# Designing a minibinder against a Thermococcus KaiC-like protein

The site on this KaiC-like domain-containing protein from Thermococcus sets two lysines beside a stretch of hydrophobic helical surface, bordered by polar side chains. A binder must cover the nonpolar part without stranding charges or hydrogen-bonding groups. All structures and binding outcomes here are predictions, with no affinity measurements behind them.

Target: MDKEVREFEKILDGIKFGESVMVEYSGYSVPAEGLYHLVKWAKEKGHKVVIVDILDTLYLYYQHIKLYGKDAEILNDVTVVKIGGRFKVGNVAGRINITGPTIGERAFSEVYQDIVNDGNVVTIVLGLAKLMMLYADSKKDILNIVNIILSYIGDEKVKGFHFINRDLMKEVSPYIIPLIAELMTTVIKIERVDGVSMMRVVRSLNPNIEKLELKLS

Starting 63-residue binder: MEAYLTEEEREEAREFIADLREKLEENKDDPSFSPGSPRMRVYMELAKLFFPDFADEFDALAS

The predicted pose of the binder on its target:
């Protein structure tokens, strides 16, 4: 077993149900290896994997995992809640249209609660920054999206992982990431350092994983 | 003190606040919506940054 994979699993093993994790990354590439290992770990632990797929972001991860030389078929049986977009990956259990104000709170809740109802869930949110960019001209809509995110923090049925492109999110508002991070129990940053993708636990309420660093590629 | 918002943004803020009051009433038994909760503190802080002309109304909602 790769030393880096063991260290990543140590970080993930330190996340308890009810915790929310921010995974922020920069650049134009999605952190496909991070998603691959997270999903693999969750399945190995017997967790139900639920992906909130915003604007076909999961399809991009799927393509990048294939190009990275990993088994993208690991995504073929995850449960997916789609928010907009067209490309199907995994088992789509519900779909929320983006056709106006962000009215998806009730529609999202009705689909999502049925899916996570029995607990033991790892939920992964992909493409939040894209959603925010779509509504960037409406402060009300941005705040309504934030409210939805905040309403699911602390759900003991779930370990929540929010993948956030920090460059896109900063174009919407410089305040969203810092303020939401105050409610996250762990903040992970994925950065490219000297041509290498590095993962660092920037902050965690779990002292055993605080400040851990590992190479993703 | 000068207003930071256009009239269009002020109308948007009034709609947001009206909707928020309804949501708070609908969820009055949920501790995460209670005044002073970490969730409500973060949310109101962000709302005040987005709609600074309405800071007093957000403070009243969070009290």
């Amino acid at each position: 077993m790769d030393k880096e994979v063991r260290e990543f699993e140590k970080i993930l093993d330190g996340i308890k149900f009810g915790e929310s994790v921010m995974v922020e990354y920069s650049g134009y590439s999605v952190p496909a290896e991070g998603l691959y290992h997270l999903v693999k770990w969750a399945k190995e632990k017997g967790h139900k994997v639920v992906i909130v797929d915003i604007l076909d972001t999961l399809y991009l991860y799927y393509q990048h995992i294939k190009l990275y030389g990993k088994d993208a078929e690991i995504l073929n049986d995850v449960t997916v809640v789609k928010i907009g977009g067209r490309f199907k990956v995994g088992n789509v259990a519900g779909r929320i249209n983006i056709t106006g104000p962000t009215i998806g709170e009730r529609a999202f809740s009705e689909v999502y609660q049925d899916i996570v109802n029995d607990g033991n869930v790892v939920t992964i949110v992909l493409g939040l920054a894209k959603l925010m960019m779509l509504y960037a001209d409406s402060k009300k809509d941005i705040l309504n999206i934030v409210n939805i995110i905040l309403s699911y923090i602390g759900d003991e049925k779930v370990k929540g992982f929010h993948f956030i492109n920090r460059d896109l999110m900063k174009e919407v508002s410089p305040y969203i990431i810092p303020l939401i991070a105050e409610l996250m129990t762990t903040v992970i940053k994925i950065e490219r350092v000297d041509g290498v993708s590095m993962m660092r636990v920037v902050r965690s309420l779990n002292p055993n994983i605080e400040k851990l660093e590992l190479k993703l590629s | 003190m000068e207003a930071y918002l256009t009239e269009e943004e002020r109308e948007e803020a009034r709609e947001f606040i009206a909707d928020l009051r309804e949501k708070l009433e609908e969820n009055k038994d949920d501790p995460s919506f209670s005044p002073g909760s970490p969730r409500m503190r973060v949310y109101m802080e962000l709302a005040k940054l987005f709609f600074p002309d309405f800071a007093d109304e957000f403070d009243a909602l969070a009290s």

The binder's helix 1 faces target K139 and K140, while helix 2 lies along target L143, V146 and L179. Each round mutates the template, the best binder so far, and is judged against it. Mutations come in groups, so their individual effects can only be inferred.

## Round 1: D to K at position 19, Y to D at position 43

On helix 1, D19 forms a salt bridge with target K140. On helix 2, Y43 lies against target L143, V146, N147 and L150 and hydrogen-bonds to the L143 backbone.

The pair is predicted to impair binding severely, leaving no reliable pose. Lysine probably repels target K140, while aspartate brings charge to a largely nonpolar patch.

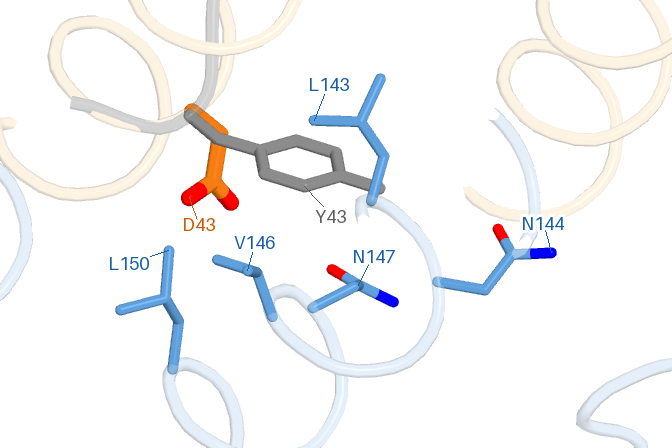
Y to D at position 43, overlaid on the template's pose near target L143 and N147, with the old side chain gray, the new orange and target residues blue. In every panel, a dashed line is a polar contact in that particular model; the text counts only contacts that most of the models share.

## Round 2: D to E at position 19, K to I at position 23

These helix 1 residues form salt bridges, D19 with target K140 and K23 with target E105.

The mutations are computed to be unfavorable. E19 keeps its bridge, but I23 only grazes target N147, suggesting that position 23 is better served by a polar group.

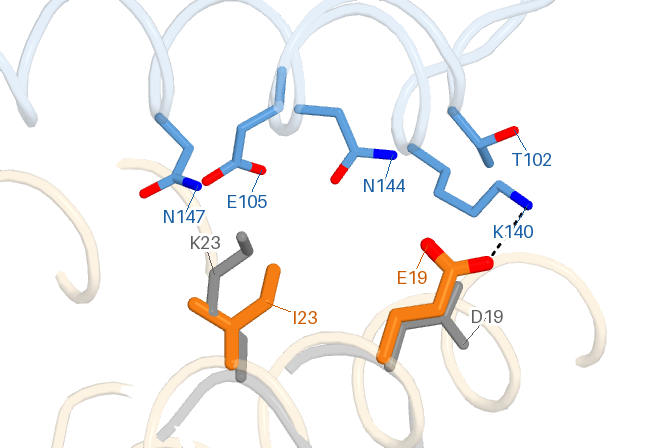
D to E at position 19 and K to I at position 23, with target E105, K140 and N147.

## Round 3: E to Q at position 15, F to T at position 51

E15 pairs with target K140. F51, in the loop after helix 2, rests on target K139 and L143.

Binding is predicted to be greatly impaired, and no dependable pose emerges. Losing both a complementary charge and a broad ring may be responsible.

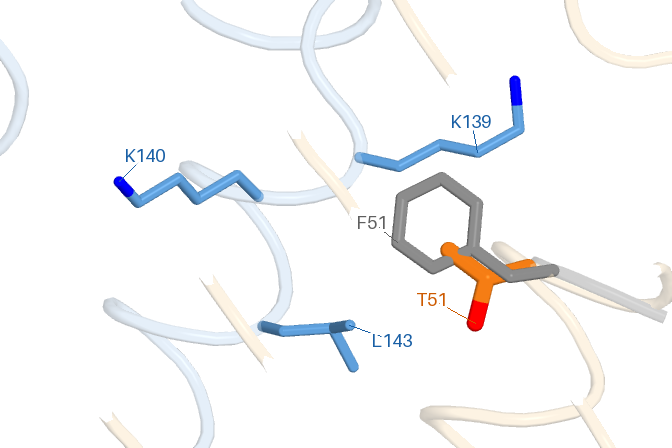
F to T at position 51, with target K139, K140 and L143.

## Round 4: R to M at position 39, E to F at position 45, F to W at position 50

Along helix 2, R39 hydrogen-bonds to target N147 and E45 touches target L179. F50 nestles among target K139, I142, L143, S173 and I176.

This set is computed to be highly unfavorable, with no trustworthy pose. Methionine cannot replace arginine's hydrogen bond, and tryptophan may overfill the space at position 50.

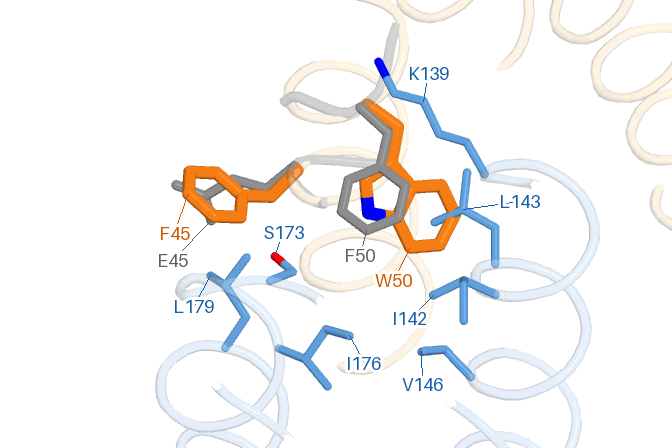
F to W at position 50 and E to F at position 45, overlaid on the template's pose near target I142, I176 and L179.

## Round 5: E to T at position 12, F to A at position 50

E12, on helix 1, hydrogen-bonds to target S138 and the backbone of target K139 and K140. F50 sits against target I142 and L143.

Shortening both is predicted to impair binding sharply, and the pose becomes uncertain. Threonine probably cannot span the polar network, and alanine would leave a cavity.

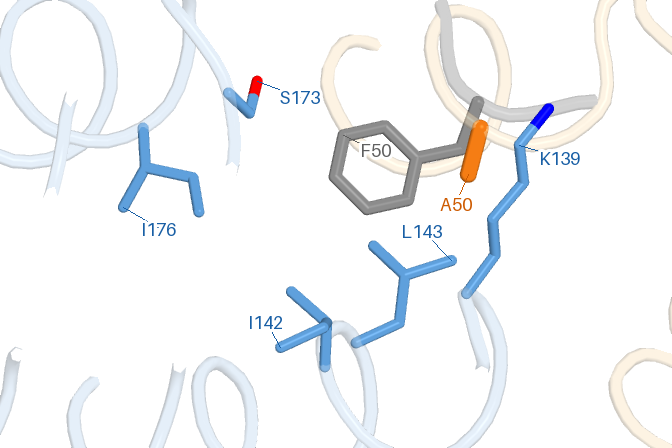
F to A at position 50, overlaid on the template's pose near target I142, L143 and I176.

## Round 6: E to K at position 8, K to Q at position 23

E8, early in helix 1, has no stable target partner. K23 bridges to target E105.

The pair is predicted to improve binding and becomes the template. K8 remains unpartnered, but Q23 hydrogen-bonds to target N147, and binder R39 gains a bond to target S151. An amide can apparently compensate for the lost bridge where isoleucine could not.

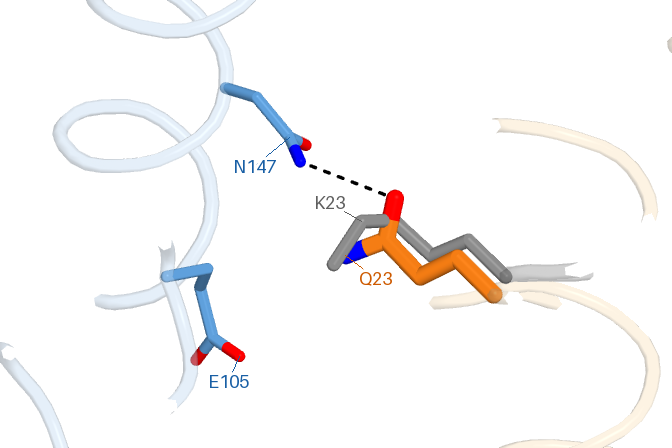
K to Q at position 23, with target E105 and N147.

## Round 7: Y to D at position 43, L to F at position 46

Y43 covers target L143 and L150. A helical turn away, L46 contacts target L143, V146, Y175, I176 and L179.

The computed effect is unfavorable. The binder shifts to another pose, with D43 bridging to target K130 and F46 against target T57, L60 and L168. The original patch presumably accommodates the charge or the ring poorly.

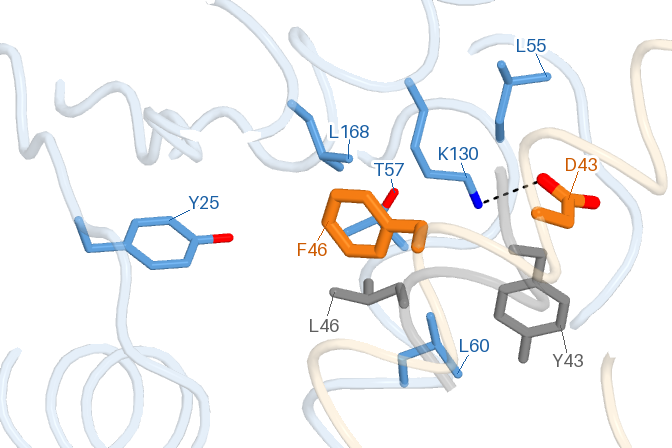
L to F at position 46 and Y to D at position 43, with the template overlaid on the new pose near target L60, K130 and L168.

## Round 8: E to R at position 45, L to I at position 46, A to G at position 47

E45 touches target L179, L46 spans the hydrophobic patch, and A47 brushes target L143.

A large impairment of binding is predicted. R45 gains a bridge to target E182, but I46 retains only target L143 and L179. Its branching may fit poorly, and glycine may loosen the helix.

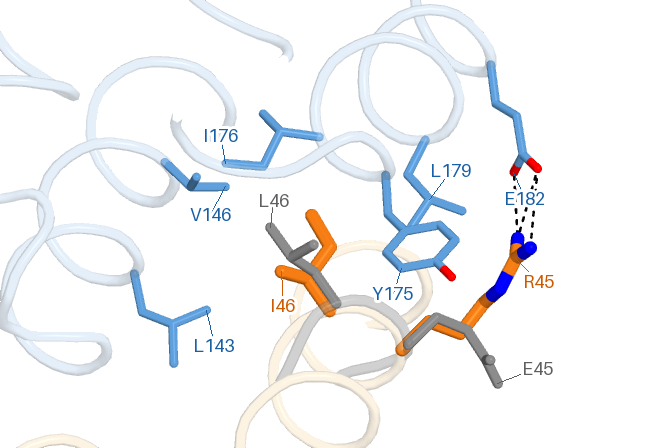
L to I at position 46 and E to R at position 45, with target L143, L179 and E182.

## Round 9: E to L at position 45, F to H at position 50

E45 borders target L179, while F50 fills the space beside target I142 and I176.

These mutations are computed to be strongly unfavorable, and no credible pose remains. Histidine may be too polar here, although leucine's share is unknown.

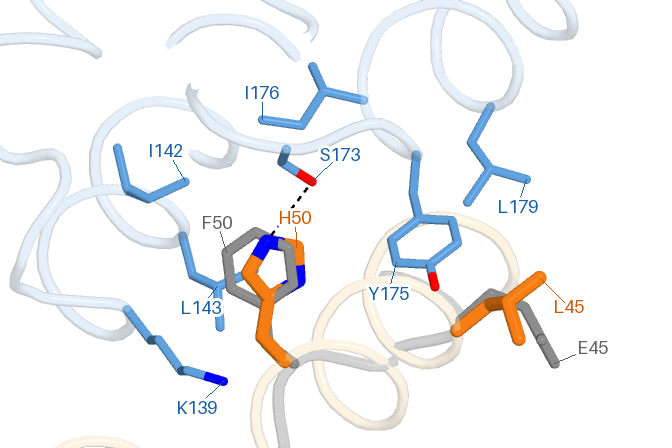
F to H at position 50 and E to L at position 45, with target I142, I176 and L179.

## Round 10: L to V at position 49, F to W at position 50, F to Y at position 51

L49, near the end of helix 2, touches target Y175. Both phenylalanines contact target K139 and L143.

Predicted binding is heavily impaired, without a reliable pose. Every variant replacing F50 has fared badly, suggesting a close fit, though none changes it alone.

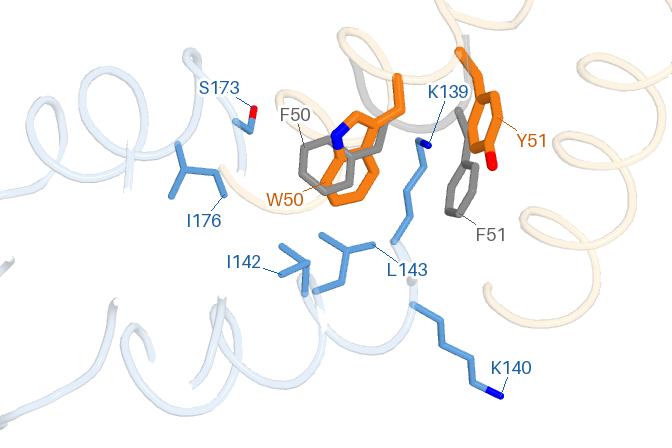
F to W at position 50 and F to Y at position 51, with target K139, I142 and L143.

## Round 11: L to Q at position 20, Q to A at position 23, V to T at position 42

L20, on helix 1, lacks a steady target contact. Q23 bonds to target N147, and V42, on helix 2, meets target L179 and L183.

The combination is computed to be very unfavorable. Neither Q20 nor A23 holds a target partner, and T42 trades its two leucines for target L150. Its hydroxyl probably suits this oily surface poorly.

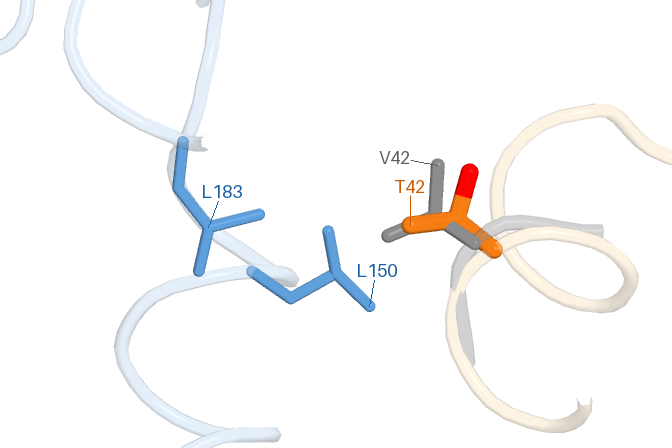
V to T at position 42, with the template overlaid on the new pose near target L150 and L183.

## Round 12: F to Y at position 33, L to I at position 49

F33, in the loop between the helices, makes no lasting target contact. L49 leans on target Y175.

The computed result is favorable, and both mutations enter the template. I49 still meets target Y175, while Y33 hydrogen-bonds to target E105 and N147. Binder R39 and R41 gain bridges to target E105 and E182, respectively. The added hydroxyl plausibly secures the site's polar edge.

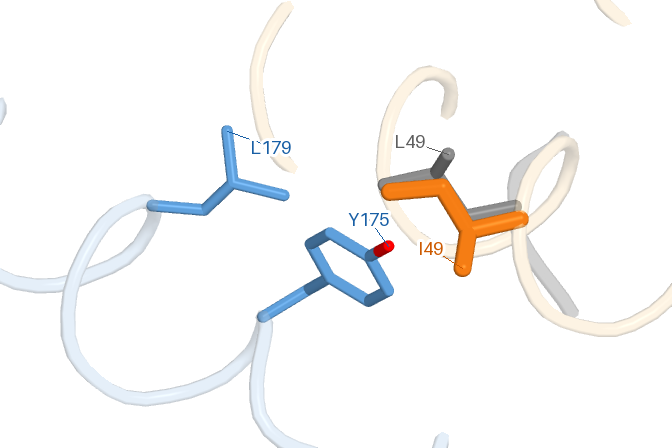
L to I at position 49, with target Y175 and L179.

## Round 13: R to K at position 41, Y to F at position 43

R41 bridges to target E182. Y43 hydrogen-bonds to the backbone of target L143.

Though conservative, the pair is predicted to impair binding greatly, leaving the pose unresolved. Phenylalanine lacks the hydroxyl and lysine has less reach, but which matters is unclear.

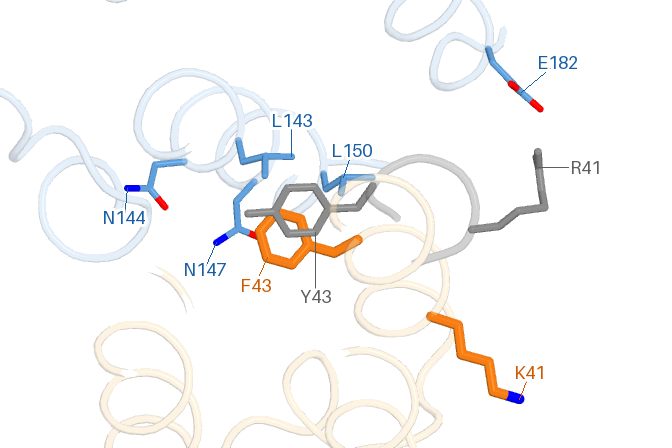
Y to F at position 43 and R to K at position 41, with target L143, N147 and E182.

## Round 14: E to M at position 15, I to V at position 49

E15 pairs with target K140, and I49 contacts target Y175.

The calculation finds this strongly unfavorable. M15 touches target K140 without balancing its charge. V49 meets target Y175 and L179, but binder V42 and E45 lose L179, and R41 loses its bridge. Lost charge pairing and a shifted helix 2 may both contribute.

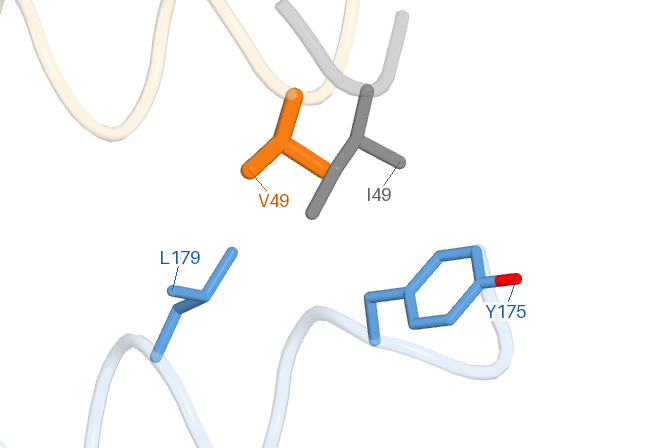
I to V at position 49, with target Y175 and L179.

## Round 15: Y to F at position 33, V to T at position 42

Y33 bonds to target E105 and N147. V42 sits among target L150, L179 and L183.

Together they are predicted to impair binding substantially. F33 loses steady contact, T42 only skims target L150 and L183, and the bridges from binder R39 and R41 disappear. A hydroxyl seems useful at the polar edge but costly among leucines.

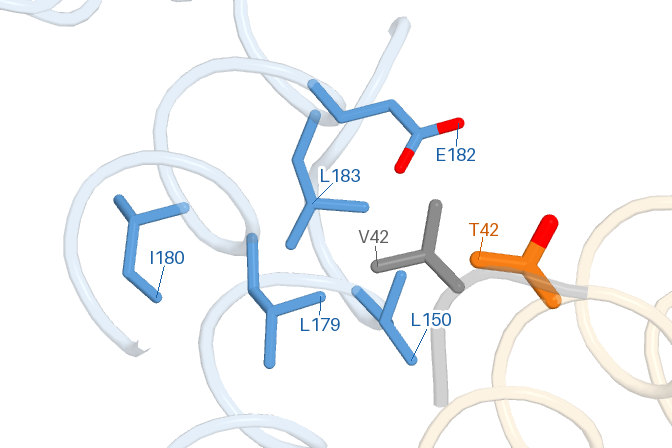
V to T at position 42, with target L150, L179 and L183.

## Round 16: Y to P at position 4, L to W at position 20, Y to L at position 43

Y4, in the opening loop, and L20 have no stable target partners. Y43 contacts target L143, N147 and L150 and donates its hydrogen bond.

The trio is predicted to improve binding and is carried forward. P4 has no steady partner, W20 lies against target N147, and L43 meets target L143 and N147. Binder K8 gains a bond to the target D137 backbone, while Y33 keeps only target E105. The hydroxyl at position 43 is therefore dispensable in this setting, perhaps because W20 supplies neighboring packing.

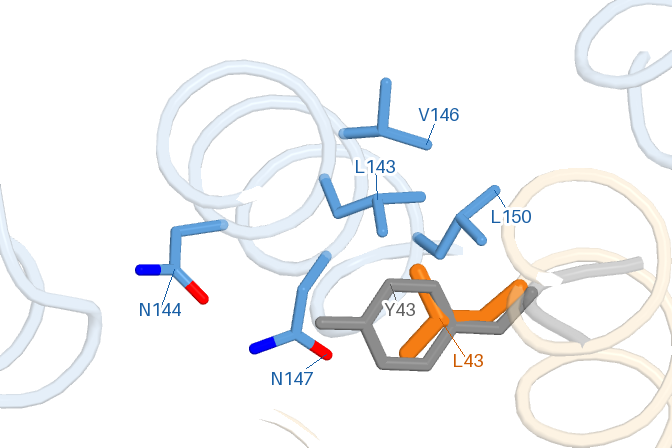
Y to L at position 43, with target L143, V146, N147 and L150.

## What the target wants from a binder

The best design combines the mutations of rounds 6, 12 and 16. Its modelled interface is confident, and its predicted binding is greatly improved over the start.

Final binder: MEAPLTEKEREEAREFIADWREQLEENKDDPSYSPGSPRMRVLMELAKIFFPDFADEFDALAS

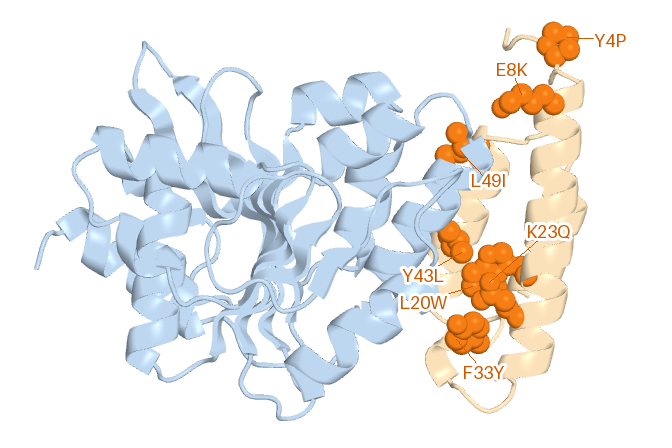
The final complex, with the target pale blue, the binder pale orange and side chains that differ from the start as orange spheres.

The predictions favor acidic binder residues at positions 9, 12, 15 and 19, facing target S138, K139 and K140. Alongside them, F16, V42, L43, L46, I49, F50 and F51 cover the nonpolar surface from target L143 to L183, with shape apparently mattering as well as hydrophobicity. Around target E105 and N147, they favor the hydrogen-bonding groups of binder Y33 and R39, a polar residue such as glutamine at position 23, and the broad ring of W20.

With the caution that no mutation is tested alone, the predictions argue against removing acids opposite target K140, putting threonine at binder position 42 or aspartate at 43, shortening position 49 to valine, and replacing L46, F50 or F51.